A phenylalanine sits amid a helical patch on the target, the polymerase beta nucleotidyltransferase domain-containing protein from Betaproteobacteria. Leucine, tyrosine and alanine lie beside it, with polar and charged residues around them. The binder is a nanobody of 122 residues.

Target sequence: MLAYSRIISLPLLPKYFAKLFMPASRPIDFSAVVTALKDMVPSLTAVYAFGSQVSGDAGPESDLDVALMADETLGAEVLWDLASRLAGIVGCPVDLLNLRSASTVMQYRIVTTGQRLWARDEQAALYEAFILSQKTALDEARAGLLQDIQRTGTVYG

Starting nanobody: QVQLQESGGGLVQAGGSLRLSCTTSGFTLGILLLSWFRQAPGEEREFVGAINRESGAPYYADSVKGRFTISRDNAKNTFYLQMNSLKTEDTAVYYCAALQRSPRTGGFKIYWGQGTQVTVSS

A model of the two together, with the target as the first chain:
Amino acid sequence: MLAYSRIISLPLLPKYFAKLFMPASRPIDFSAVVTALKDMVPSLTAVYAFGSQVSGDAGPESDLDVALMADETLGAEVLWDLASRLAGIVGCPVDLLNLRSASTVMQYRIVTTGQRLWARDEQAALYEAFILSQKTALDEARAGLLQDIQRTGTVYG
Amino acid sequence: QVQLQESGGGLVQAGGSLRLSCTTSGFTLGILLLSWFRQAPGEEREFVGAINRESGAPYYADSVKGRFTISRDNAKNTFYLQMNSLKTEDTAVYYCAALQRSPRTGGFKIYWGQGTQVTVSS
Repeated sequence: MLAYSRIISLPLLPKYFAKLFMPASRPIDFSAVVTALKDMVPSLTAVYAFGSQVSGDAGPESDLDVALMADETLGAEVLWDLASRLAGIVGCPVDLLNLRSASTVMQYRIVTTGQRLWARDEQAALYEAFILSQKTALDEARAGLLQDIQRTGTVYG
Repeated sequence: QVQLQESGGGLVQAGGSLRLSCTTSGFTLGILLLSWFRQAPGEEREFVGAINRESGAPYYADSVKGRFTISRDNAKNTFYLQMNSLKTEDTAVYYCAALQRSPRTGGFKIYWGQGTQVTVSS
């Protein structure tokens, strides 16, 4: 799904309007993000956008959240350098992460609420299916804890 | 060295059922997922469904959910796609695939079968 233009009708003041979230009426150029990452990361296999820039909650000061996959592991310093370069391209701060290294909960959020901007091949669809299956296993392991929170209002551990 | 071979394709009437098999050989460590894709003429290859190798948890594309079921028989190194309530739009070449995480690089590799034709007539 490509939802660049989902618009929330807003009220009173321009300031509140922007904060309630609208993509900042200045949509991020996602194709520029993909093009830059493909150039900088020859082993790139997928790119996702997520967070407020996709959900429609972005304001003028919002970061762009990006996840990538690549055939090789990129270290934290490489990811920070890439994020800095992307920020220069899109005009806002960029938070860039490796999808494979994220927690299962974060992976699930990215693939279910985010937007797949580009994939090299079927690897992305396969890994998304794997993430969804891993989230199911995690939810079963946590069921007792969630039940206890609902019954007692306390969190164990 | 991982090889996948589909079988069980053929011609079936709309509303009917068909079971595809994917026999696997040469599997090594790191296989995360076993999957089915399909491709109709002139279209992109479409994900159909998958089964997690470790947990057995399945996942299905919305277009087939409730009609298709993936299962496995580890003793035979085979996994299956059971297709019920078939529609003409299910006509395609069906491919099995496996996703491996490379132990050397940590990257992924996809292994594909050769495909088996499924034709659903009205």

Every structure and every verdict on binding here comes from prediction, not measurement. Numbering runs sequentially along each chain and follows no antibody scheme.

At the start, the binder's CDR1 and CDR2 loops meet that phenylalanine, Phe130. Its CDR3 loop covers target Leu126 and Tyr127, and its framework Arg45 forms a salt bridge with target Glu122. Each round makes substitutions in the template, the best binder so far.

## Round 1

Could Asn52 to Pro with Gly106 to Lys cost the binder some of its grip?

Result: No, the predicted grip stays about the same, and the template is kept. In CDR2, proline gives up the hydrogen bonds to target Ser133 and Gln134 and the contact with Phe130. A new bond from the backbone of binder Ala57 to Ser133 may compensate. In CDR3, lysine keeps glycine's backbone hydrogen bond to target Arg100.

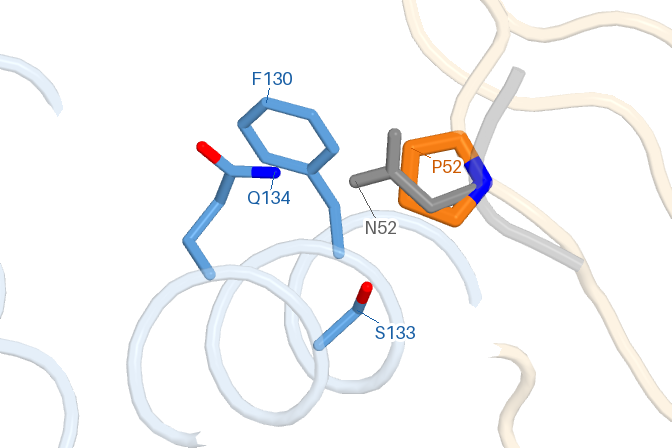
Asn52 to Pro, with the old side chain gray, the new one orange, and target Phe130, Ser133 and Gln134 blue. Throughout, dashed lines are the polar contacts of just the one model drawn; only those that persist from model to model count as bonds in the text.

## Round 2

Would Leu99 to Val compromise the binder's hold?

Result: Yes, probably severely. Leu99 in CDR3 rests against target Leu126 and Tyr127, and with valine the binder cannot be placed reliably. The shorter side chain may fail to reach this hydrophobic pair.

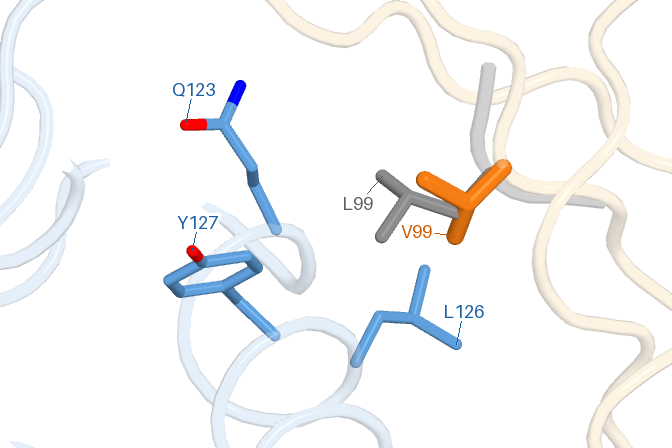
Leu99 to Val, laid onto the earlier pose, near target Gln123, Leu126 and Tyr127.

## Round 3

After Phe108 to Leu, how well does the nanobody bind?

Result: Probably better than before, and the variant becomes the template. Leucine keeps this CDR3 position against target Arg100, Gln123 and Tyr127 and adds a backbone hydrogen bond to Gln123. A smaller side chain may let the backbone settle closer.

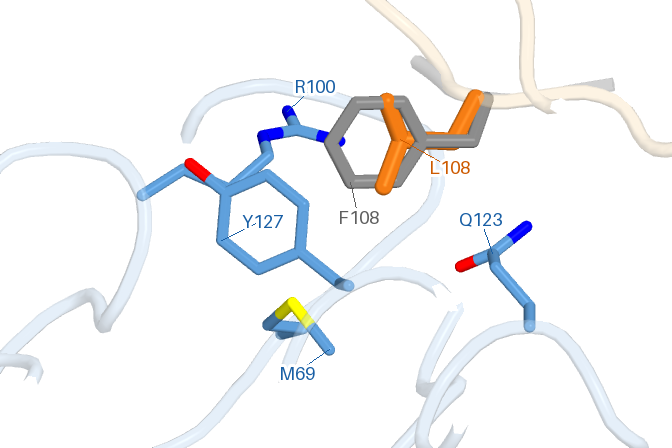
Phe108 to Leu among target Met69, Arg100, Gln123 and Tyr127.

## Round 4

Where does the Gly107 to Lys variant stand relative to the template?

Result: Far ahead in predicted binding, so it is carried forward. Glycine in CDR3 only grazes target Asp71 and Arg100. Lysine lies against Asp71 and forms a salt bridge with target Glu72, so a long, positive side chain seems well suited to this acidic edge.

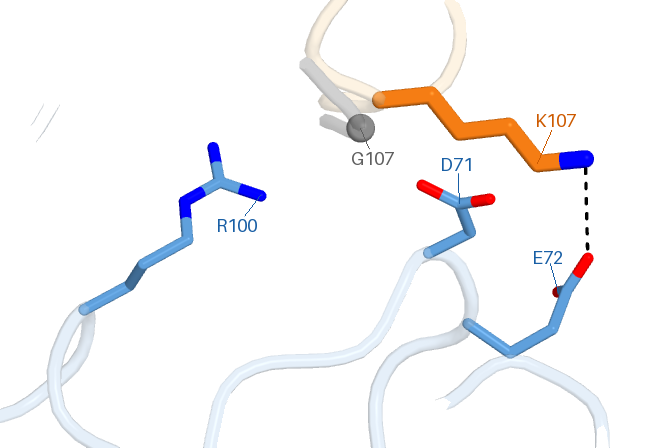
Gly107 to Lys beside target Asp71, Glu72 and Arg100.

## Round 5

Would Leu108 to Gln make a stronger or a weaker candidate?

Result: Much weaker, by prediction. Glutamine still touches target Arg100 and Tyr127 but loses both the packing and the hydrogen bond with Gln123. Binder Lys107 also loses its salt bridge, which suggests that a polar residue here unsettles the loop.

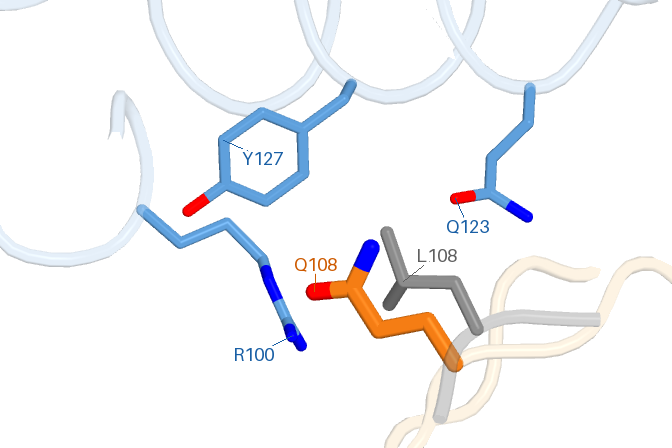
Leu108 to Gln near target Arg100, Gln123 and Tyr127.

## Round 6

How would you describe the impact of Leu32 to Phe on binding?

Result: Strongly negative, most likely. Leu32 in CDR1 sits against target Phe130, and the variant yields no dependable model of the complex. Aromatic rings can pack well together, but there may be no room for a second one here.

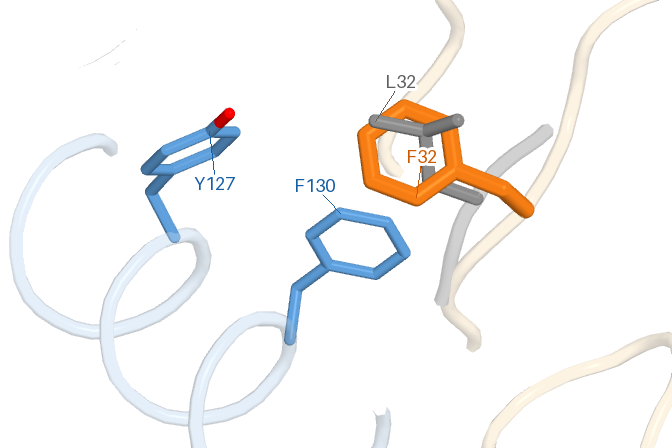
Leu32 to Phe beside target Tyr127 and Phe130.

## Round 7

Could Ser55 to Arg with Ala57 to Gly loosen the grip?

Result: No, the computed grip is much as before, and the template stands. In CDR2, Ser55 hardly reaches target Ala137, whereas arginine forms a salt bridge with target Glu140. Binder Tyr59 also gains hydrogen bonds. However, glycine gives up alanine's packing on target Ser133, and binder Asn52 loses its bond to target Gln134, so gains and losses may cancel.

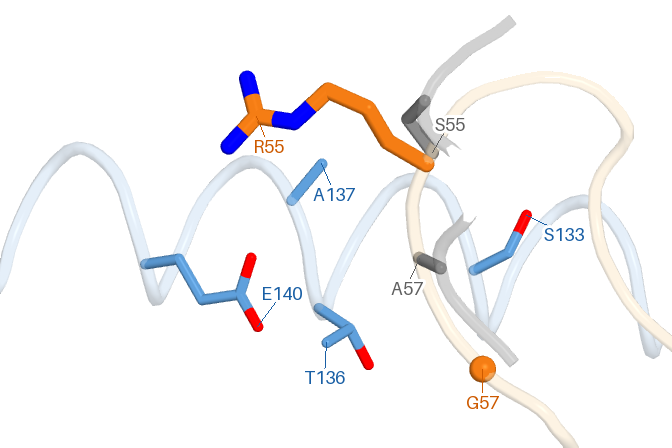
Ser55 to Arg and Ala57 to Gly along target Ser133, Thr136, Ala137 and Glu140.

## Round 8

Would Ser55 to Met with Ile110 to Asn compromise the hold?

Result: Yes, the predicted hold is far weaker. Methionine gains packing on target Gln134 and Ala137, but asparagine in CDR3 loses contact with target Glu122 and puts a polar amide against Leu126. Binder Asn52 also loses its bond to target Ser133. Either substitution could be responsible.

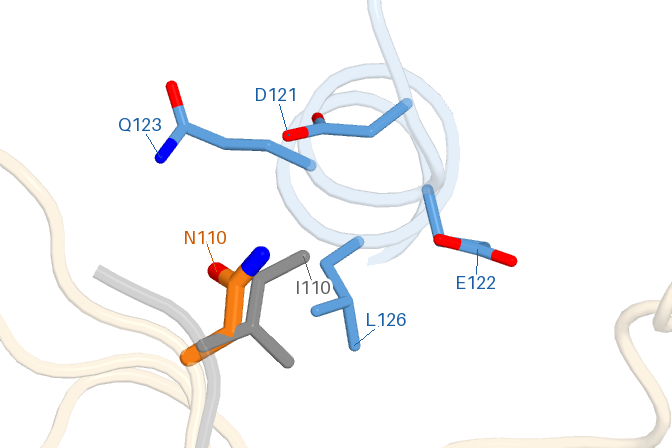
Ile110 to Asn near target Glu122, Gln123 and Leu126.

## Round 9

After Leu33 to Val and Lys109 to Tyr, how well does the nanobody bind?

Result: Probably far less well. In the template, Leu33 in CDR1 touches target Leu126, Ala129 and Phe130, while Lys109 in CDR3 just brushes target Gln123. The variant has no trustworthy placement, and the effects of the two substitutions cannot be separated.

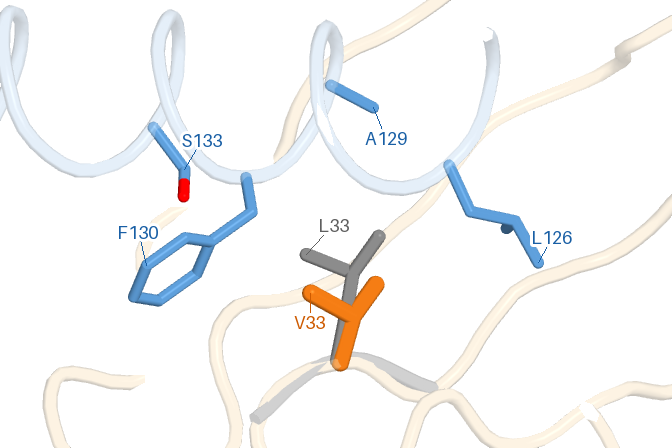
Leu33 to Val, laid onto the earlier pose, near target Leu126, Ala129 and Phe130.

## Round 10

Where does Ala50 to Val with Asn52 to Asp stand against the template?

Result: Far behind in predicted binding. In the template's CDR2, Ala50 lightly touches target Ala129, and Asn52 hydrogen bonds to target Ser133 and Gln134. How the variant would sit is uncertain. Valine may crowd the helix, or aspartate may fit poorly because its charged side chain cannot donate a hydrogen bond.

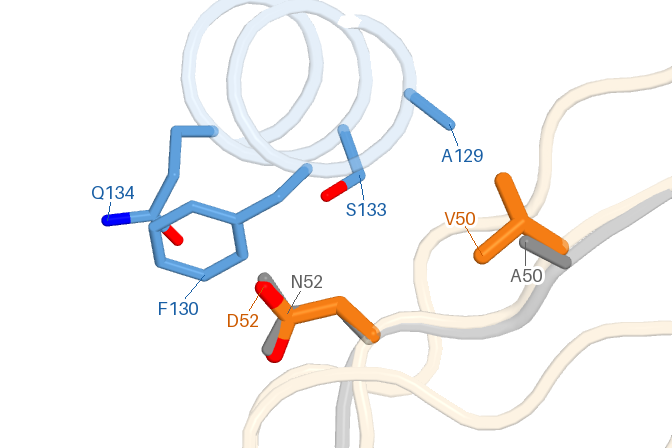
Ala50 to Val and Asn52 to Asp, laid onto the earlier pose, near target Ala129, Ser133 and Gln134.

## Round 11

Would Leu108 to Phe now give a stronger or a weaker candidate?

Result: Much weaker, the prediction says. The ring still meets target Arg100, Gln123 and Tyr127, but the backbone hydrogen bond to Gln123 disappears. As in round 3, its bulk may hold the loop away.

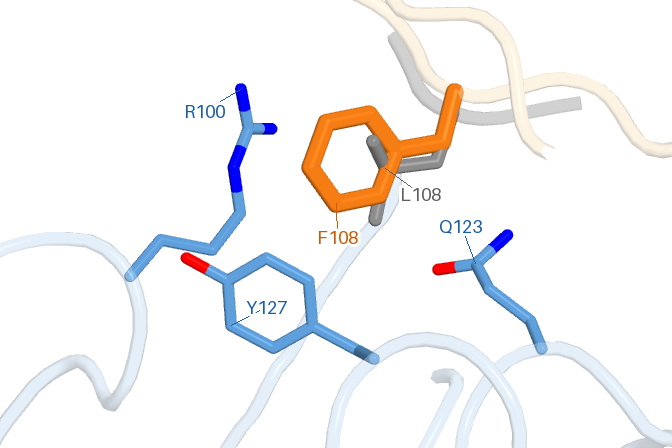
Leu108 to Phe among target Arg100, Gln123 and Tyr127.

## Round 12

What impact does Leu108 to Ile have on binding?

Result: Negative, most likely. Isoleucine keeps leucine's packing partners and the backbone bond to target Gln123, so the contacts do not explain the drop. Branching closer to the backbone may fit less comfortably.

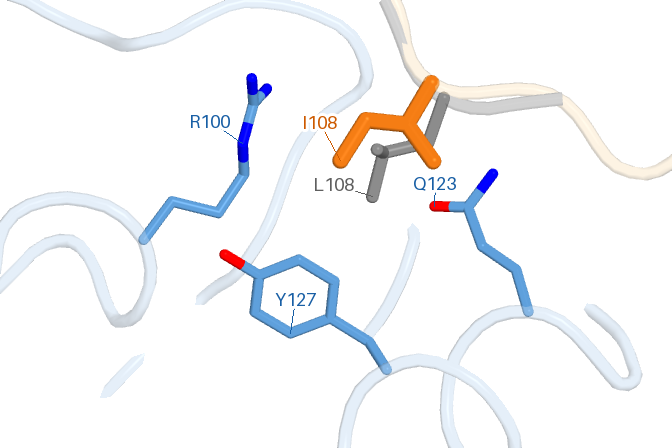
Leu108 to Ile among target Arg100, Gln123 and Tyr127.

## Round 13

Could Lys107 to Ser cost the binder some grip?

Result: Yes, the modelled grip loosens greatly. The packing on target Asp71 and the salt bridge with Glu72 vanish, serine finds no lasting partner, and the binder shifts. Short and neutral, serine apparently cannot anchor the loop.

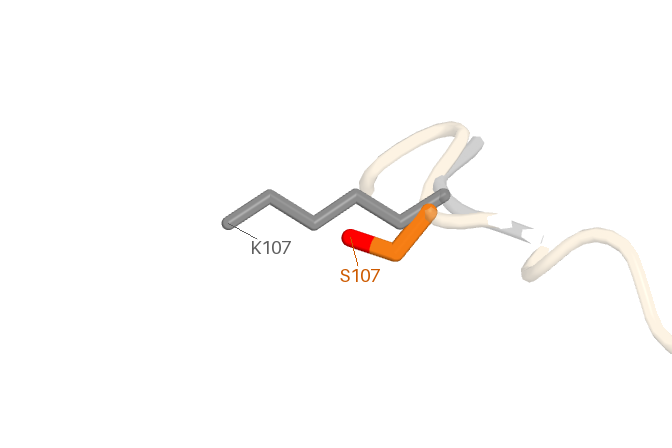
Lys107 to Ser, with the old binder laid onto the new pose.

## Round 14

Would Ala57 to Ser with Lys107 to Gly compromise the hold?

Result: Yes, probably by a wide margin. Serine keeps the contact with target Ser133 and adds Thr136, while glycine forfeits the salt bridge with target Glu72. Rounds 4 and 13 point to the missing lysine as the likelier cause.

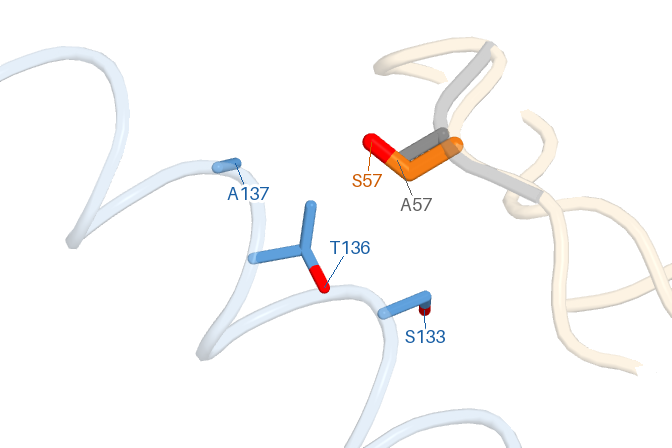
Ala57 to Ser beside target Ser133, Thr136 and Ala137.

## Round 15

After Leu33 to Val and Ile110 to Gly, how well does the nanobody bind?

Result: Probably better than before, and both substitutions enter the template. Valine keeps target Phe130 but releases Leu126 and Ala129. Glycine only skims target Leu126, giving up isoleucine's packing there and on Glu122 and Gln123. The binder shifts, and its Phe37, Phe47 and Ala50 gain packing on target Ala125, Leu132 and Ala129 respectively, though some other contacts go. Smaller side chains may let this face of the nanobody seat more snugly.

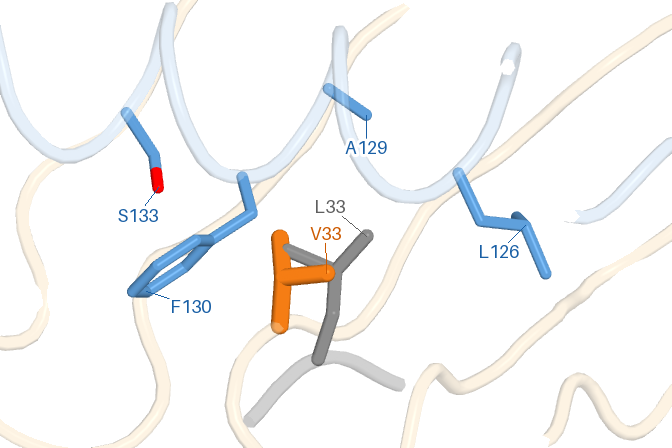
Leu33 to Val near target Leu126, Ala129, Phe130 and Ser133.

## Round 16

Where does Gly106 to Pro stand relative to the template?

Result: About level in predicted binding, so glycine stays. Proline keeps the backbone bond to target Arg100 and adds packing on Asp71 and Glu72 without evident benefit. As in round 1, the backbone seems to matter more here than the side chain.

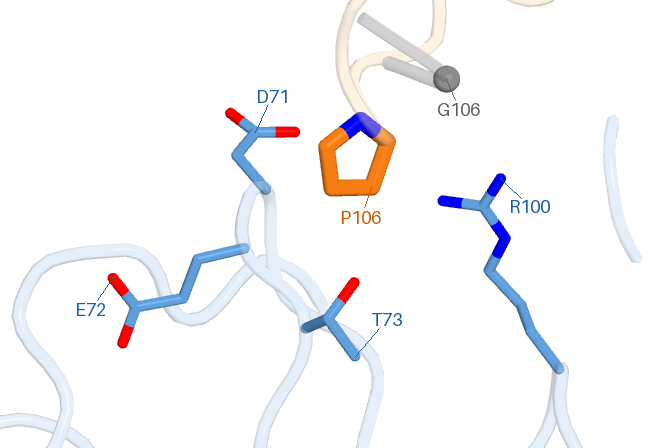
Gly106 to Pro near target Asp71, Glu72 and Arg100.

## Round 17

Would Val33 to Leu make a stronger or a weaker candidate?

Result: Far weaker, as modelled. Leucine regains target Ala129, but binder Arg45 loses its salt bridge with target Glu122, and binder Phe47 and Ala50 lose the packing gained in round 15. This isolates a preference for valine when Gly110 is present, perhaps because leucine obstructs the new seating.

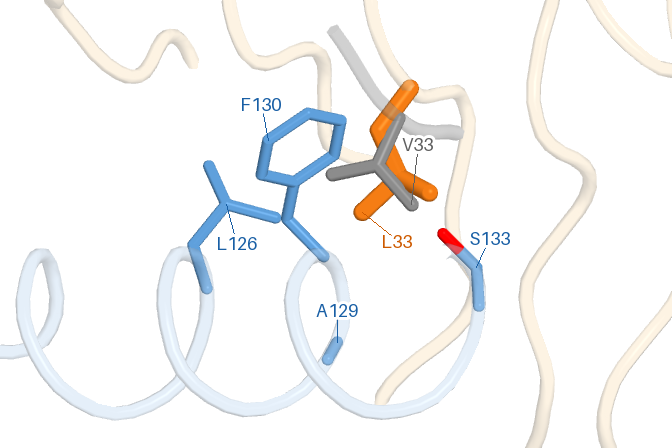
Val33 to Leu near target Leu126, Ala129, Phe130 and Ser133.

## What the predictions favor

The best design is the template from round 15, predicted to bind far better than the start. It carries Leu33 to Val, Gly107 to Lys, Phe108 to Leu and Ile110 to Gly.

Final nanobody: QVQLQESGGGLVQAGGSLRLSCTTSGFTLGILVLSWFRQAPGEEREFVGAINRESGAPYYADSVKGRFTISRDNAKNTFYLQMNSLKTEDTAVYYCAALQRSPRTGKLKGYWGQGTQVTVSS

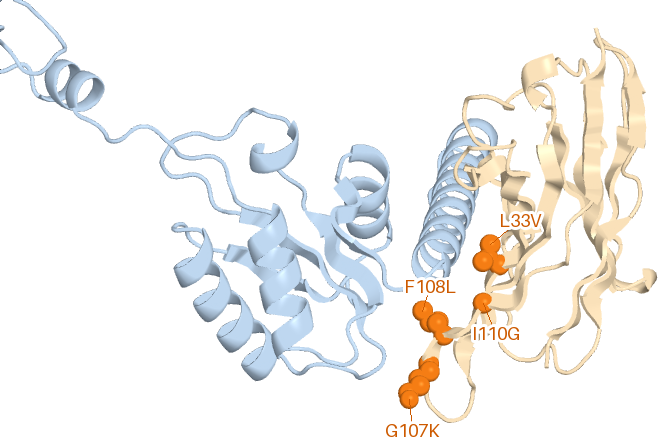
The final complex, with the target pale blue, the binder pale orange, and side chains that differ from the start as orange spheres.

The predictions favor closely fitted aliphatic side chains over the target's hydrophobic center: binder Leu32 and Val33 on Phe130, Leu99 on Leu126 and Tyr127, and Leu108 among Arg100, Gln123 and Tyr127. Val33 is supported only alongside Gly110. The binder's framework extends this packing through Phe37, Phe47 and Trp112.

At the edges, they favor positive charges facing the target's acids, with binder Lys107 toward Asp71 and Glu72 and binder Arg45 toward Glu122. The case for lysine rests on earlier rounds, since its salt bridge is not among the final model's firm contacts. Binder Asn52 supplies hydrogen bonds to target Ser133 and Gln134, while positions 55, 57 and 106 appear to tolerate some variation.

The predictions argue against a ring at binder position 32 or 108, glutamine or isoleucine at 108, a shorter side chain at 99, and a small neutral residue at 107. They do not reliably reward added contacts, so judge each side chain by how it lets the whole nanobody sit.